A tryptophan near the very start of the target chain marks one end of the site we will look at. From there, a strand runs past a histidine and into a glycine-rich loop. The target is a glycerophosphodiester phosphodiesterase from Enterobacterales, and our binder is a 74-residue miniprotein. All structures here are models, and every verdict on binding is a prediction from a computed interface, with nothing measured.

Target sequence: MNKDWPYPPIVAHRGGGSLAPENTLAAIDVGARYGHKMIEFDAKLSQDGQIFLLHDDTLERTSNGWGVAGELAWEKLIQLDAGDWFSKAFRGERLPLLSEVAARCAQHGMAANIEIKPTTGTDAPTGRVIALAARALWQGQPIPPCCPLFPLTRWPPHNSLPLSYHADCCWINGMTTGRH

Starting binder: MPRRIKEVLRELERIIQGDDADHWEEVERIIQKLVEEFKLIDVRLRPLGGRLYLIIDLKPSEEERRRRRRRRRR

Backbone model:
């Protein structure tokens, strides 16, 4: 095992690629069934600060909801169906909380690449909140989460910590959202 | 089908973790195989710690997609 770089290099997009509804616990289970050792998913904040998975700013493509997801409180978001859009076999899937995802990754022994998807205009606050929460939620797992800030963390040679593999990825770069 | 995919993903993972100068040629060949078998659509490179990741989006086979369409109509 490479101690300098713990992350598996092959990553399942949004949990289970196009084999399951994206960014759901069901997708993570499918990814695991196909032998993936690492997944990627998209994390975002609800209006009241809960961290859940969704790629788009809006709810219409991957759920039965409507409108800008970050403008809804978690109480509303948790009621939505996030699986029926994909197929009836997945009806009843929910938008998962990041905490639920962390538990499922631990259950499958999967590493995680967390892509931060802020609601338009909230980039810096969203990144910091999610990075700090991910560090706490993955505490005690063998491989800490990777939270790259595209493109803010690509080559931070002057004002940042070195690109060490897991600690810097998870939370340091999320604090400095400079777009250079 | 999952068994076949697991074998290919394990092979890809092993090749990428090597320090061979032509491992990208082998990666490309394996991705071509996945595209031919599953119509693989999205391979995205992500820099992390001075290395590149492959984010792979597997899709169901043509036969499986046709079966799902027929069931979905009813």
């Amino acid at each position: 095992m490479n101690k300098d770089w713990p992350y598996p290099p092959i990553v399942a997009h949004r949990g289970g690629g196009s084999l399951a509804p994206e960014n759901t616990l069901a997708a993570i289970d499918v990814g695991a069934r196909y032998g993936h050792k690492m997944i990627e998913f998209d994390a975002k904040l609800s209006q009241d600060g809960q961290i859940f998975l969704l790629h788009d700013d809006t709810l219409e493509r991957t759920s039965n909801g409507w409108g800008v997801a970050g403008e809804l409180a978690w109480e509303k978001l948790i009621q939505l169906d996030a699986g029926d859009w994909f197929s009836k076999a997945f009806r009843g899937e929910r938008l998962p909380l990041l905490s639920e995802v962390a538990a499922r990754c631990a259950q499958h022994g999967m590493a995680a690449n967390i892509e931060i998807k802020p609601t338009t205009g909230t980039d810096a606050p969203t990144g910091r909140v999610i990075a700090l929460a991910a560090r706490a939620l993955w505490q005690g797992q063998p491989i800490p989460p990777c939270c790259p800030l595209f493109p803010l963390t690509r080559w931070p040679p002057h004002n940042s910590l070195p690109l060490s593999y897991h600690a810097d990825c998870c939370w340091i770069n999320g604090m400095t959202t400079g777009r250079h | 089908m999952p068994r076949r995919i697991k074998e290919v993903l394990r092979e890809l993972e092993r090749i990428i973790q090597g320090d061979d100068a032509d491992h990208w040629e082998e990666v490309e060949r394996i991705i071509q195989k996945l595209v031919e078998e599953f119509k693989l659509i999205d391979v995205r490179l992500r820099p992390l710690g001075g290395r590149l990741y492959l984010i792979i989006d597997l899709k169901p086979s043509e036969e499986e997609r046709r079966r799902r369409r027929r069931r979905r109509r009813r």

In the starting model, the binder's second strand pairs with the target's backbone from Pro9 to His13 and reaches Ser18. The binder's first helix lies against the target's Pro9, Ile10, Tyr34 and His36. Each variant is compared with the parent sequence, meaning the best design up to that point. Substitutions always refer to the binder.

## Variant 1

G49R with L58P is predicted to diminish binding sharply. In the parent sequence, binder Gly49 only grazes target Trp5, while binder Leu58 hydrogen-bonds backbone to backbone with target Ser18 and leans on Leu19. The variant cannot be placed reliably, so we have no new contacts to read. Losing a flexible loop glycine could be costly, as could putting proline in a strand. We keep neither substitution.

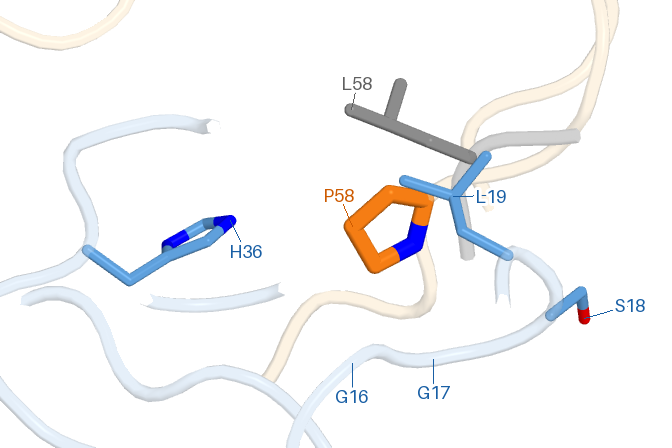
L58P near target Ser18, Leu19 and His36, with the old side chain gray, the new one orange and target residues blue. The close-ups each come from a single predicted structure, whose polar contacts are dashed; the text counts only contacts that most of the models share.

## Variant 2

Next come R51H, I56V and E64Q, which together are expected to help. Binder position 51 still rests on target Trp5, and position 64 has no lasting contact either way. On the binder's pairing strand, Val56 keeps the backbone bonds to target Val11 and His13, stays against Ile10 and adds His36. Valine favors strands and may fit this space more neatly, though we cannot give it sole credit. All three substitutions enter the parent sequence.

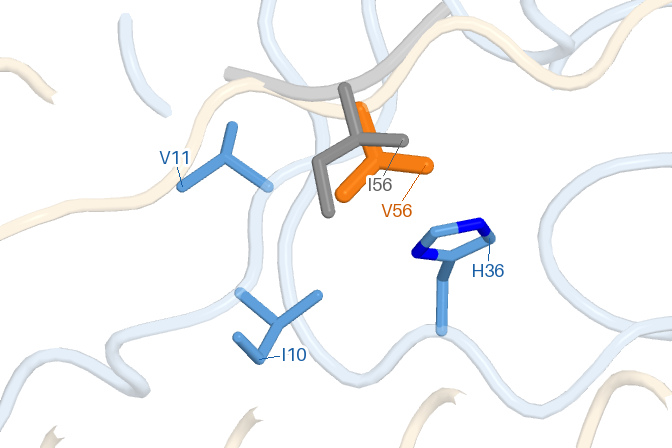
I56V beside target Ile10, Val11 and His36.

## Variant 3

L9N, E13I and V56H are expected to hurt badly. Before the change, binder Leu9 meets target His36, binder Glu13 meets target Pro9 and Ile10, and binder Val56 sits against both Ile10 and His36. Afterwards, no dependable arrangement emerges. Polar side chains replacing leucine and valine plausibly spoil a nonpolar patch, and the parent sequence stands.

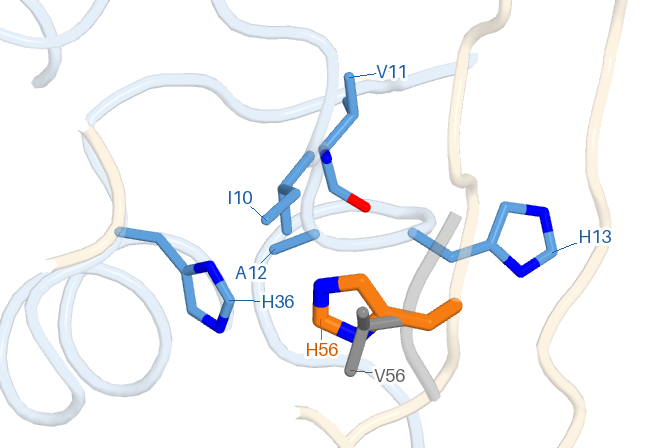
V56H with target Ile10, Val11, His13 and His36.

## Variant 4

The combination Y53L, K59T and P60M is predicted to diminish binding. Binder Tyr53 hydrogen-bonds to target Trp5 and lies among Trp5, Tyr7, Val11 and Met38. Leucine reaches just Pro9 and Val11, which suggests it cannot cover what a flat ring does. Binder Met60 only brushes target Leu19, where proline sat against Ser18 and Leu19, and position 59 stays marginal. Elsewhere, contacts form with target Ile10 and Leu152, but binder Val56 loses His36. We set this variant aside.

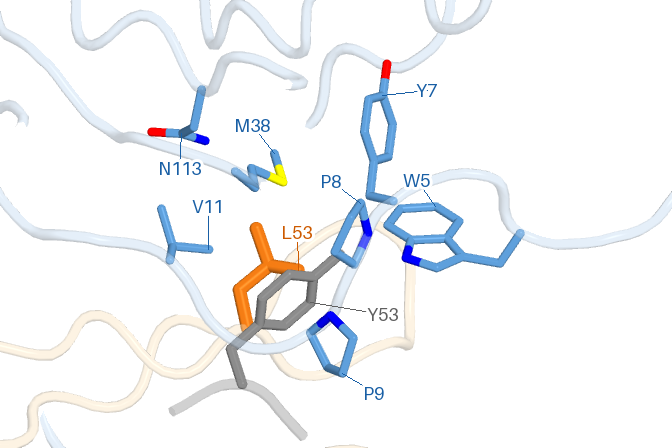
Y53L among target Trp5, Tyr7, Pro9, Val11 and Met38.

## Variant 5

Two alanine substitutions, L48A and L54A, are predicted to boost binding. Binder Ala48 still reaches target Trp5. Binder Ala54 keeps its backbone bonds to target Pro9 and Val11 but gives up Ile10, which binder Leu12 now touches. Perhaps less bulk lets the helix settle closer. Yet other contacts disappear, including binder Arg46's salt bridge to target Glu115, so the gain is not fully explained. Both alanines are carried forward.

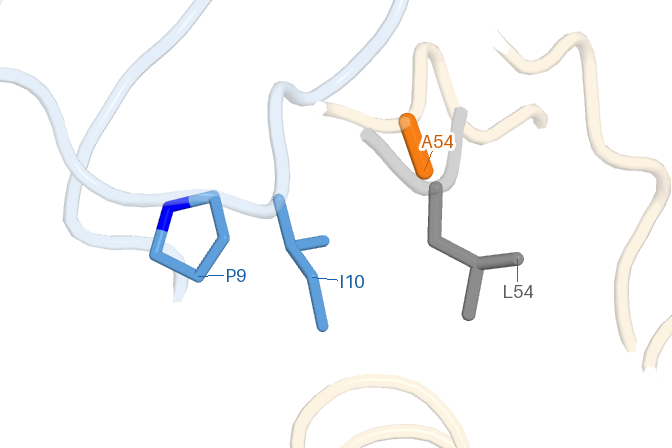
L54A next to target Pro9 and Ile10.

## Variant 6

With I16K, W24S and L58A, we expect binding to be hurt severely. Binder Leu58 by now touches target Leu19, Tyr34 and His36, and alanine no longer reaches His36. Binder Lys16 gains a hydrogen bond to the backbone of target Tyr7, but the binder moves, and its first helix loses contacts with target Pro9, Tyr34 and His36. New contacts along the binder's strands do not appear to compensate. Binder Trp24 has no stable contact with the target, though it may support the binder's own fold. The parent sequence is retained.

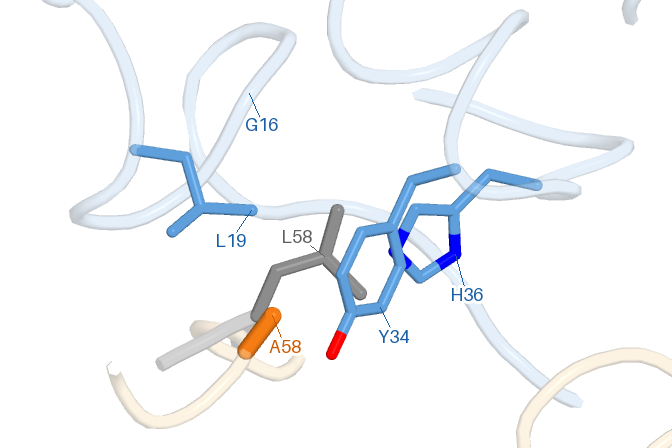
L58A facing target Leu19, Tyr34 and His36.

## Variant 7

P2V, P60I and Q64P are expected to hurt. Binder position 2 still touches target Tyr34, position 60 still touches target Leu19, and position 64 loses only a faint brush with Tyr34. These contacts explain little. Removing two prolines and putting another in a helix may alter the backbone's preferred shape. None is adopted.

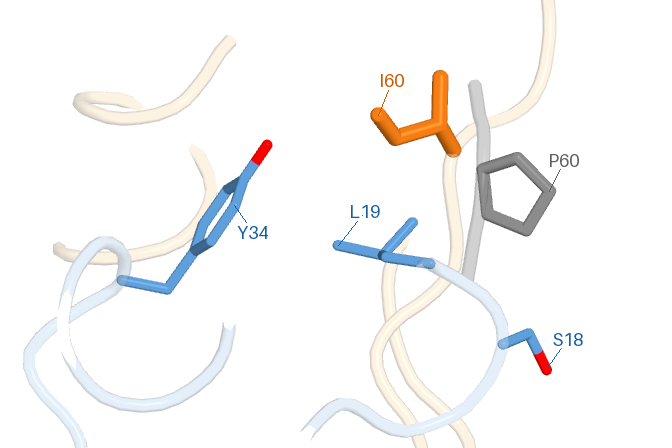
P60I near target Ser18, Leu19 and Tyr34.

## Variant 8

For Y53F, K59L and R68I, the prediction is a boost in binding. In the current parent sequence, binder Tyr53 touches target Trp5, Pro9 and Val11, with no hydrogen bond. As the binder repositions, phenylalanine keeps those neighbors and adds Tyr7, Met38 and Cys146. A ring without a hydroxyl seems well suited to this largely nonpolar pocket, although it is not tested alone. Binder position 59 remains peripheral, and Ile68 gives up arginine's contacts with target Ser18, Leu19 and Phe86. The trio joins the parent sequence.

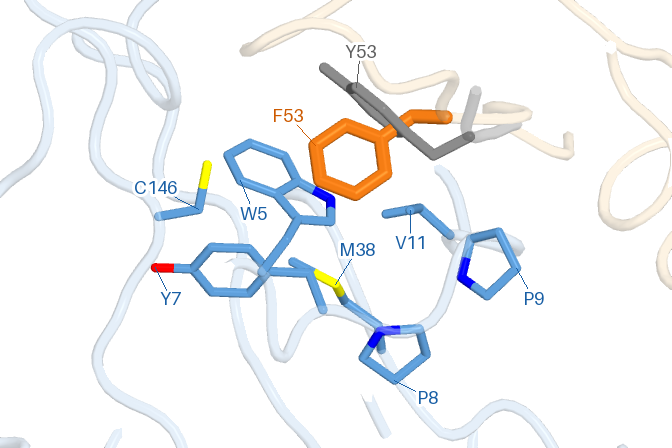
Y53F among target Trp5, Tyr7, Pro9, Val11, Met38 and Cys146.

## Variant 9

A large drop in binding is predicted for Q32A, L45H and A48T. Binder positions 32 and 45 have no persistent target contact before or after, while Thr48 loses alanine's contact with target Trp5. The binder sits differently, and its Phe53 lets go of target Tyr7, Met38 and Cys146. Either the branched threonine or the polar histidine could be disturbing the first strand and, through it, the neighboring ring. We stay with the parent sequence.

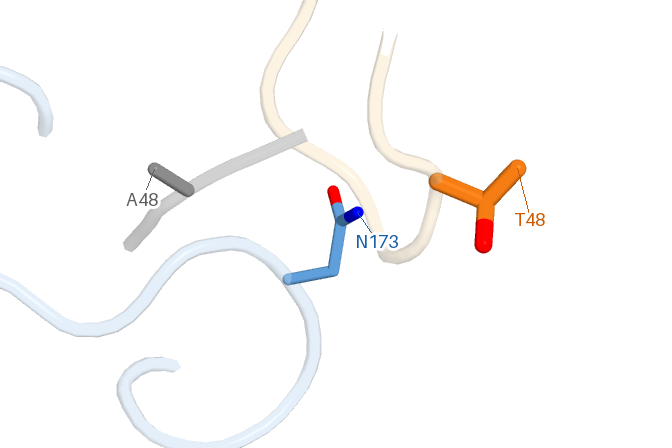
A48T near target Asn173, with the old binder laid onto the new pose.

## Variant 10

L45F, L58P and R71Y are expected to hurt greatly. Binder Phe45 finds target Trp155, and binder Tyr71, replacing an arginine that skimmed target Lys88, hydrogen-bonds to Asp84 and lies along Phe86, Ser87 and Lys88. The salt bridge to target Glu115 also returns. However, binder Pro58 loses target Tyr34 despite keeping the Ser18 backbone bond, and binder Val56 loses target His36. Extra contacts at the edge apparently cannot offset losses at the center, and the variant is dropped.

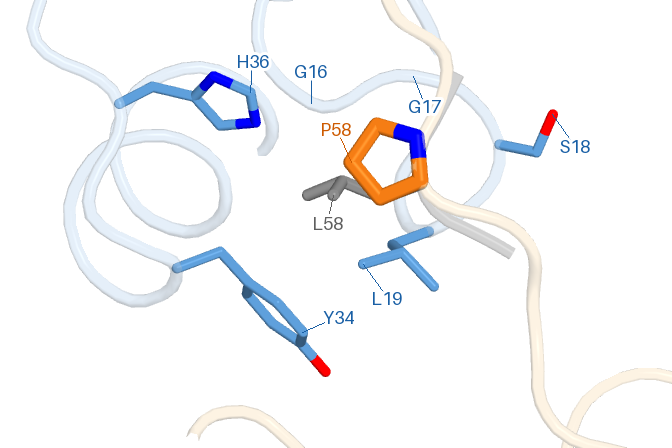
L58P with target Ser18, Leu19, Tyr34 and His36.

## Variant 11

Two conservative-looking substitutions, E13Q and V56T, are predicted to diminish binding steeply. Binder Gln13 loses the contact that glutamate made with target Ile10. Binder Thr56 keeps its backbone bonds but loses target His36, and the binder changes position. Threonine has valine's shape with a hydroxyl in place of a methyl, so polarity may be the problem here. The parent sequence is unchanged.

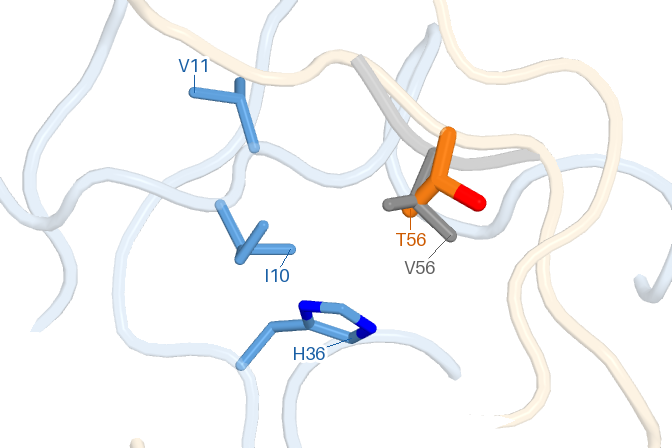
V56T beside target Ile10, Val11 and His36.

## Variant 12

On its own, I5S is predicted to boost binding. This residue in the binder's first helix touches target Tyr34 as either isoleucine or serine, and elsewhere binder Ile16 loses target Pro9. Here we can credit the substitution, but the contacts do not tell us why it helps. A smaller side chain may simply sit more easily against the tyrosine. Ser5 goes into the parent sequence.

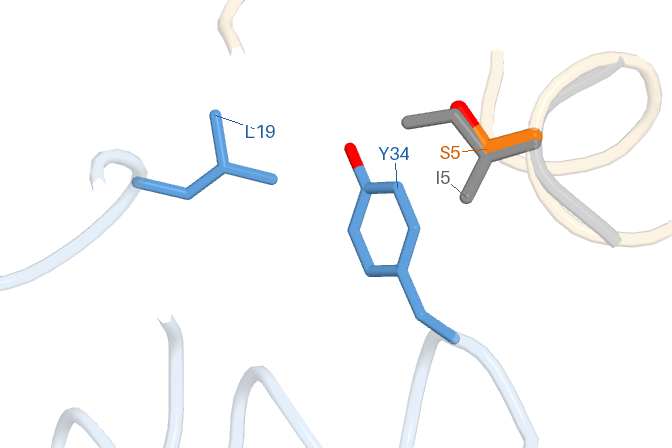
I5S near target Leu19 and Tyr34.

## Variant 13

We expect L12M, D57T and R71Q to hurt considerably. Binder Met12 preserves the contact with target Ile10, and position 71 stays clear of the target. Binder Asp57 hydrogen-bonds to target His13 and nestles against both His13 and Gly17. Threonine keeps the hydrogen bond and Gly17 but loses the close packing with the histidine, and the binder is displaced. Aspartate's shape or charge may suit that histidine better. Nothing is carried forward.

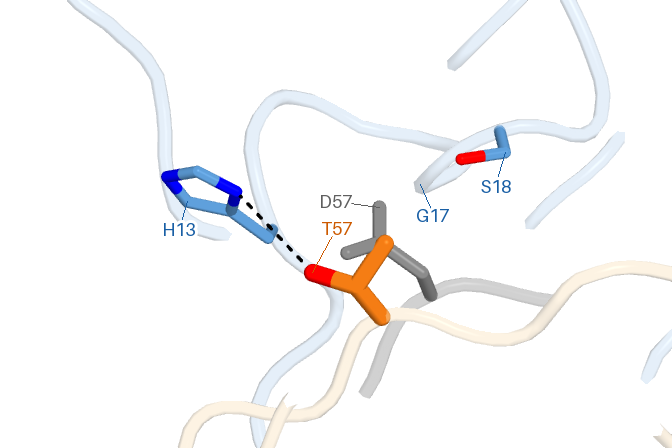
D57T with target His13, Gly17 and Ser18.

## Variant 14

P2E, R46H and D57T are predicted to diminish binding markedly. Binder Glu2 keeps target Tyr34 and adds a salt bridge to Arg33, while binder His46 only skims the target around Asn173. Binder Thr57 again loses its packing against target His13, and binder Phe53 loses target Cys146. The repeated result casts suspicion on D57T without isolating it. We keep the parent sequence.

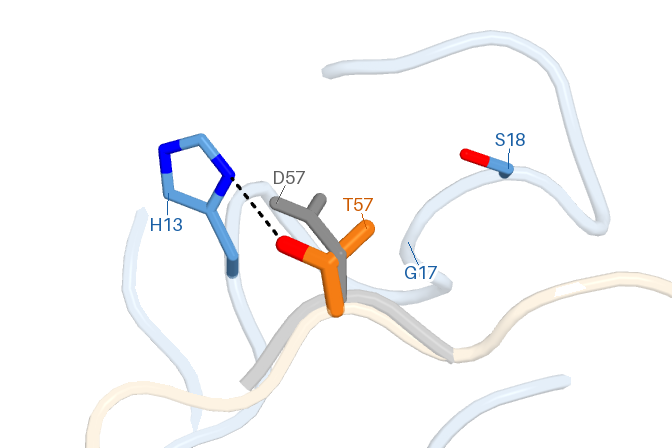
D57T alongside target His13, Gly17 and Ser18.

## Variant 15

Pairing L58P with R74Q is expected to hurt a great deal. Binder Pro58 holds on to the target's Ser18 backbone and Leu19 but loses Tyr34 and His36, while the binder's Met1 and Gln17 pick up target Tyr34 and Pro9. Position 74, at the binder's tip, has no regular contact in either form, so proline is the likelier cause. It probably lacks leucine's reach and constrains the strand. This variant is also discarded.

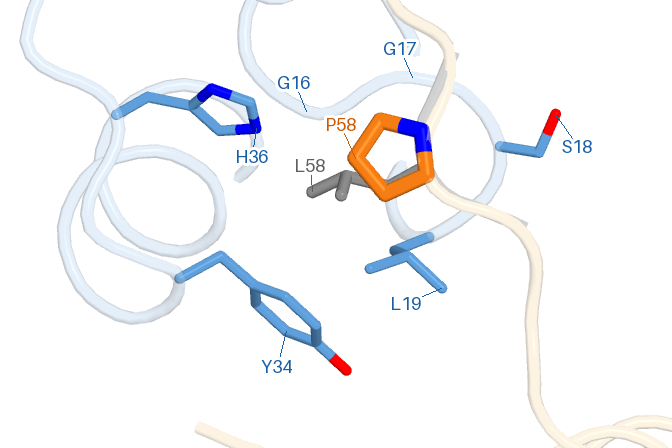
L58P opposite target Ser18, Leu19, Tyr34 and His36.

## Variant 16

K6S, F53S and V56M are predicted to diminish binding drastically. In the parent sequence, binder Lys6 hydrogen-bonds to the backbone of target Arg33 and lies against Tyr34. Binder Phe53 fills the pocket beside target Trp5, and binder Val56 meets target Ile10 and His36. The variant yields no trustworthy complex. Serine would presumably leave the pocket empty and methionine might crowd valine's space, but we cannot separate the effects. The parent sequence stands.

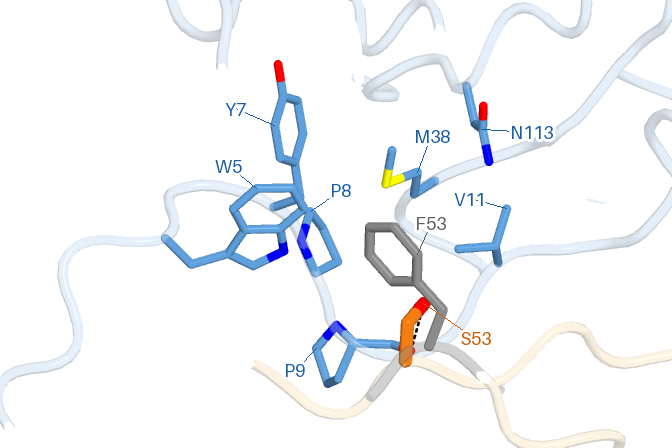
F53S among target Trp5, Tyr7, Pro9, Val11 and Met38.

## The best design and what the target asks for

Our best design is variant 12, which carries I5S, L48A, R51H, Y53F, A54 from L54A, I56V, K59L, E64Q and R68I. Its interface is modeled with confidence, and it is predicted to bind far better than the starting binder.

Final binder: MPRRSKEVLRELERIIQGDDADHWEEVERIIQKLVEEFKLIDVRLRPAGGHLFAIVDLLPSEEQRRRIRRRRRR

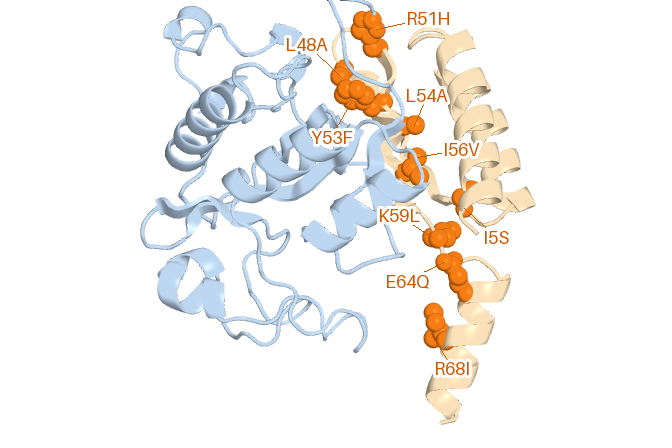
The whole final complex, with the target pale blue, the binder pale orange and side chains that differ from the start as orange spheres.

The predictions favor a binder strand whose positions 54, 56 and 58 pair with the target's backbone at Pro9, Val11, His13 and Ser18. Along that strand, they favor phenylalanine at 53 for the pocket beside target Trp5, a compact nonpolar valine at 56 against Ile10 and His36, aspartate at 57 against His13, and leucine at 58 spanning Leu19, Tyr34 and His36. Alanine appears sufficient at binder positions 48 and 54. The binder's first helix covers target Ile10, Tyr34 and His36, with serine preferred to isoleucine at position 5, the only preference tested alone.

The same predictions argue against losing the ring at binder position 53, putting polar or longer side chains at 56, threonine at 57, and proline or alanine at 58. They also suggest that new salt bridges or aromatic contacts at the rim are a poor trade for close packing along the paired strand.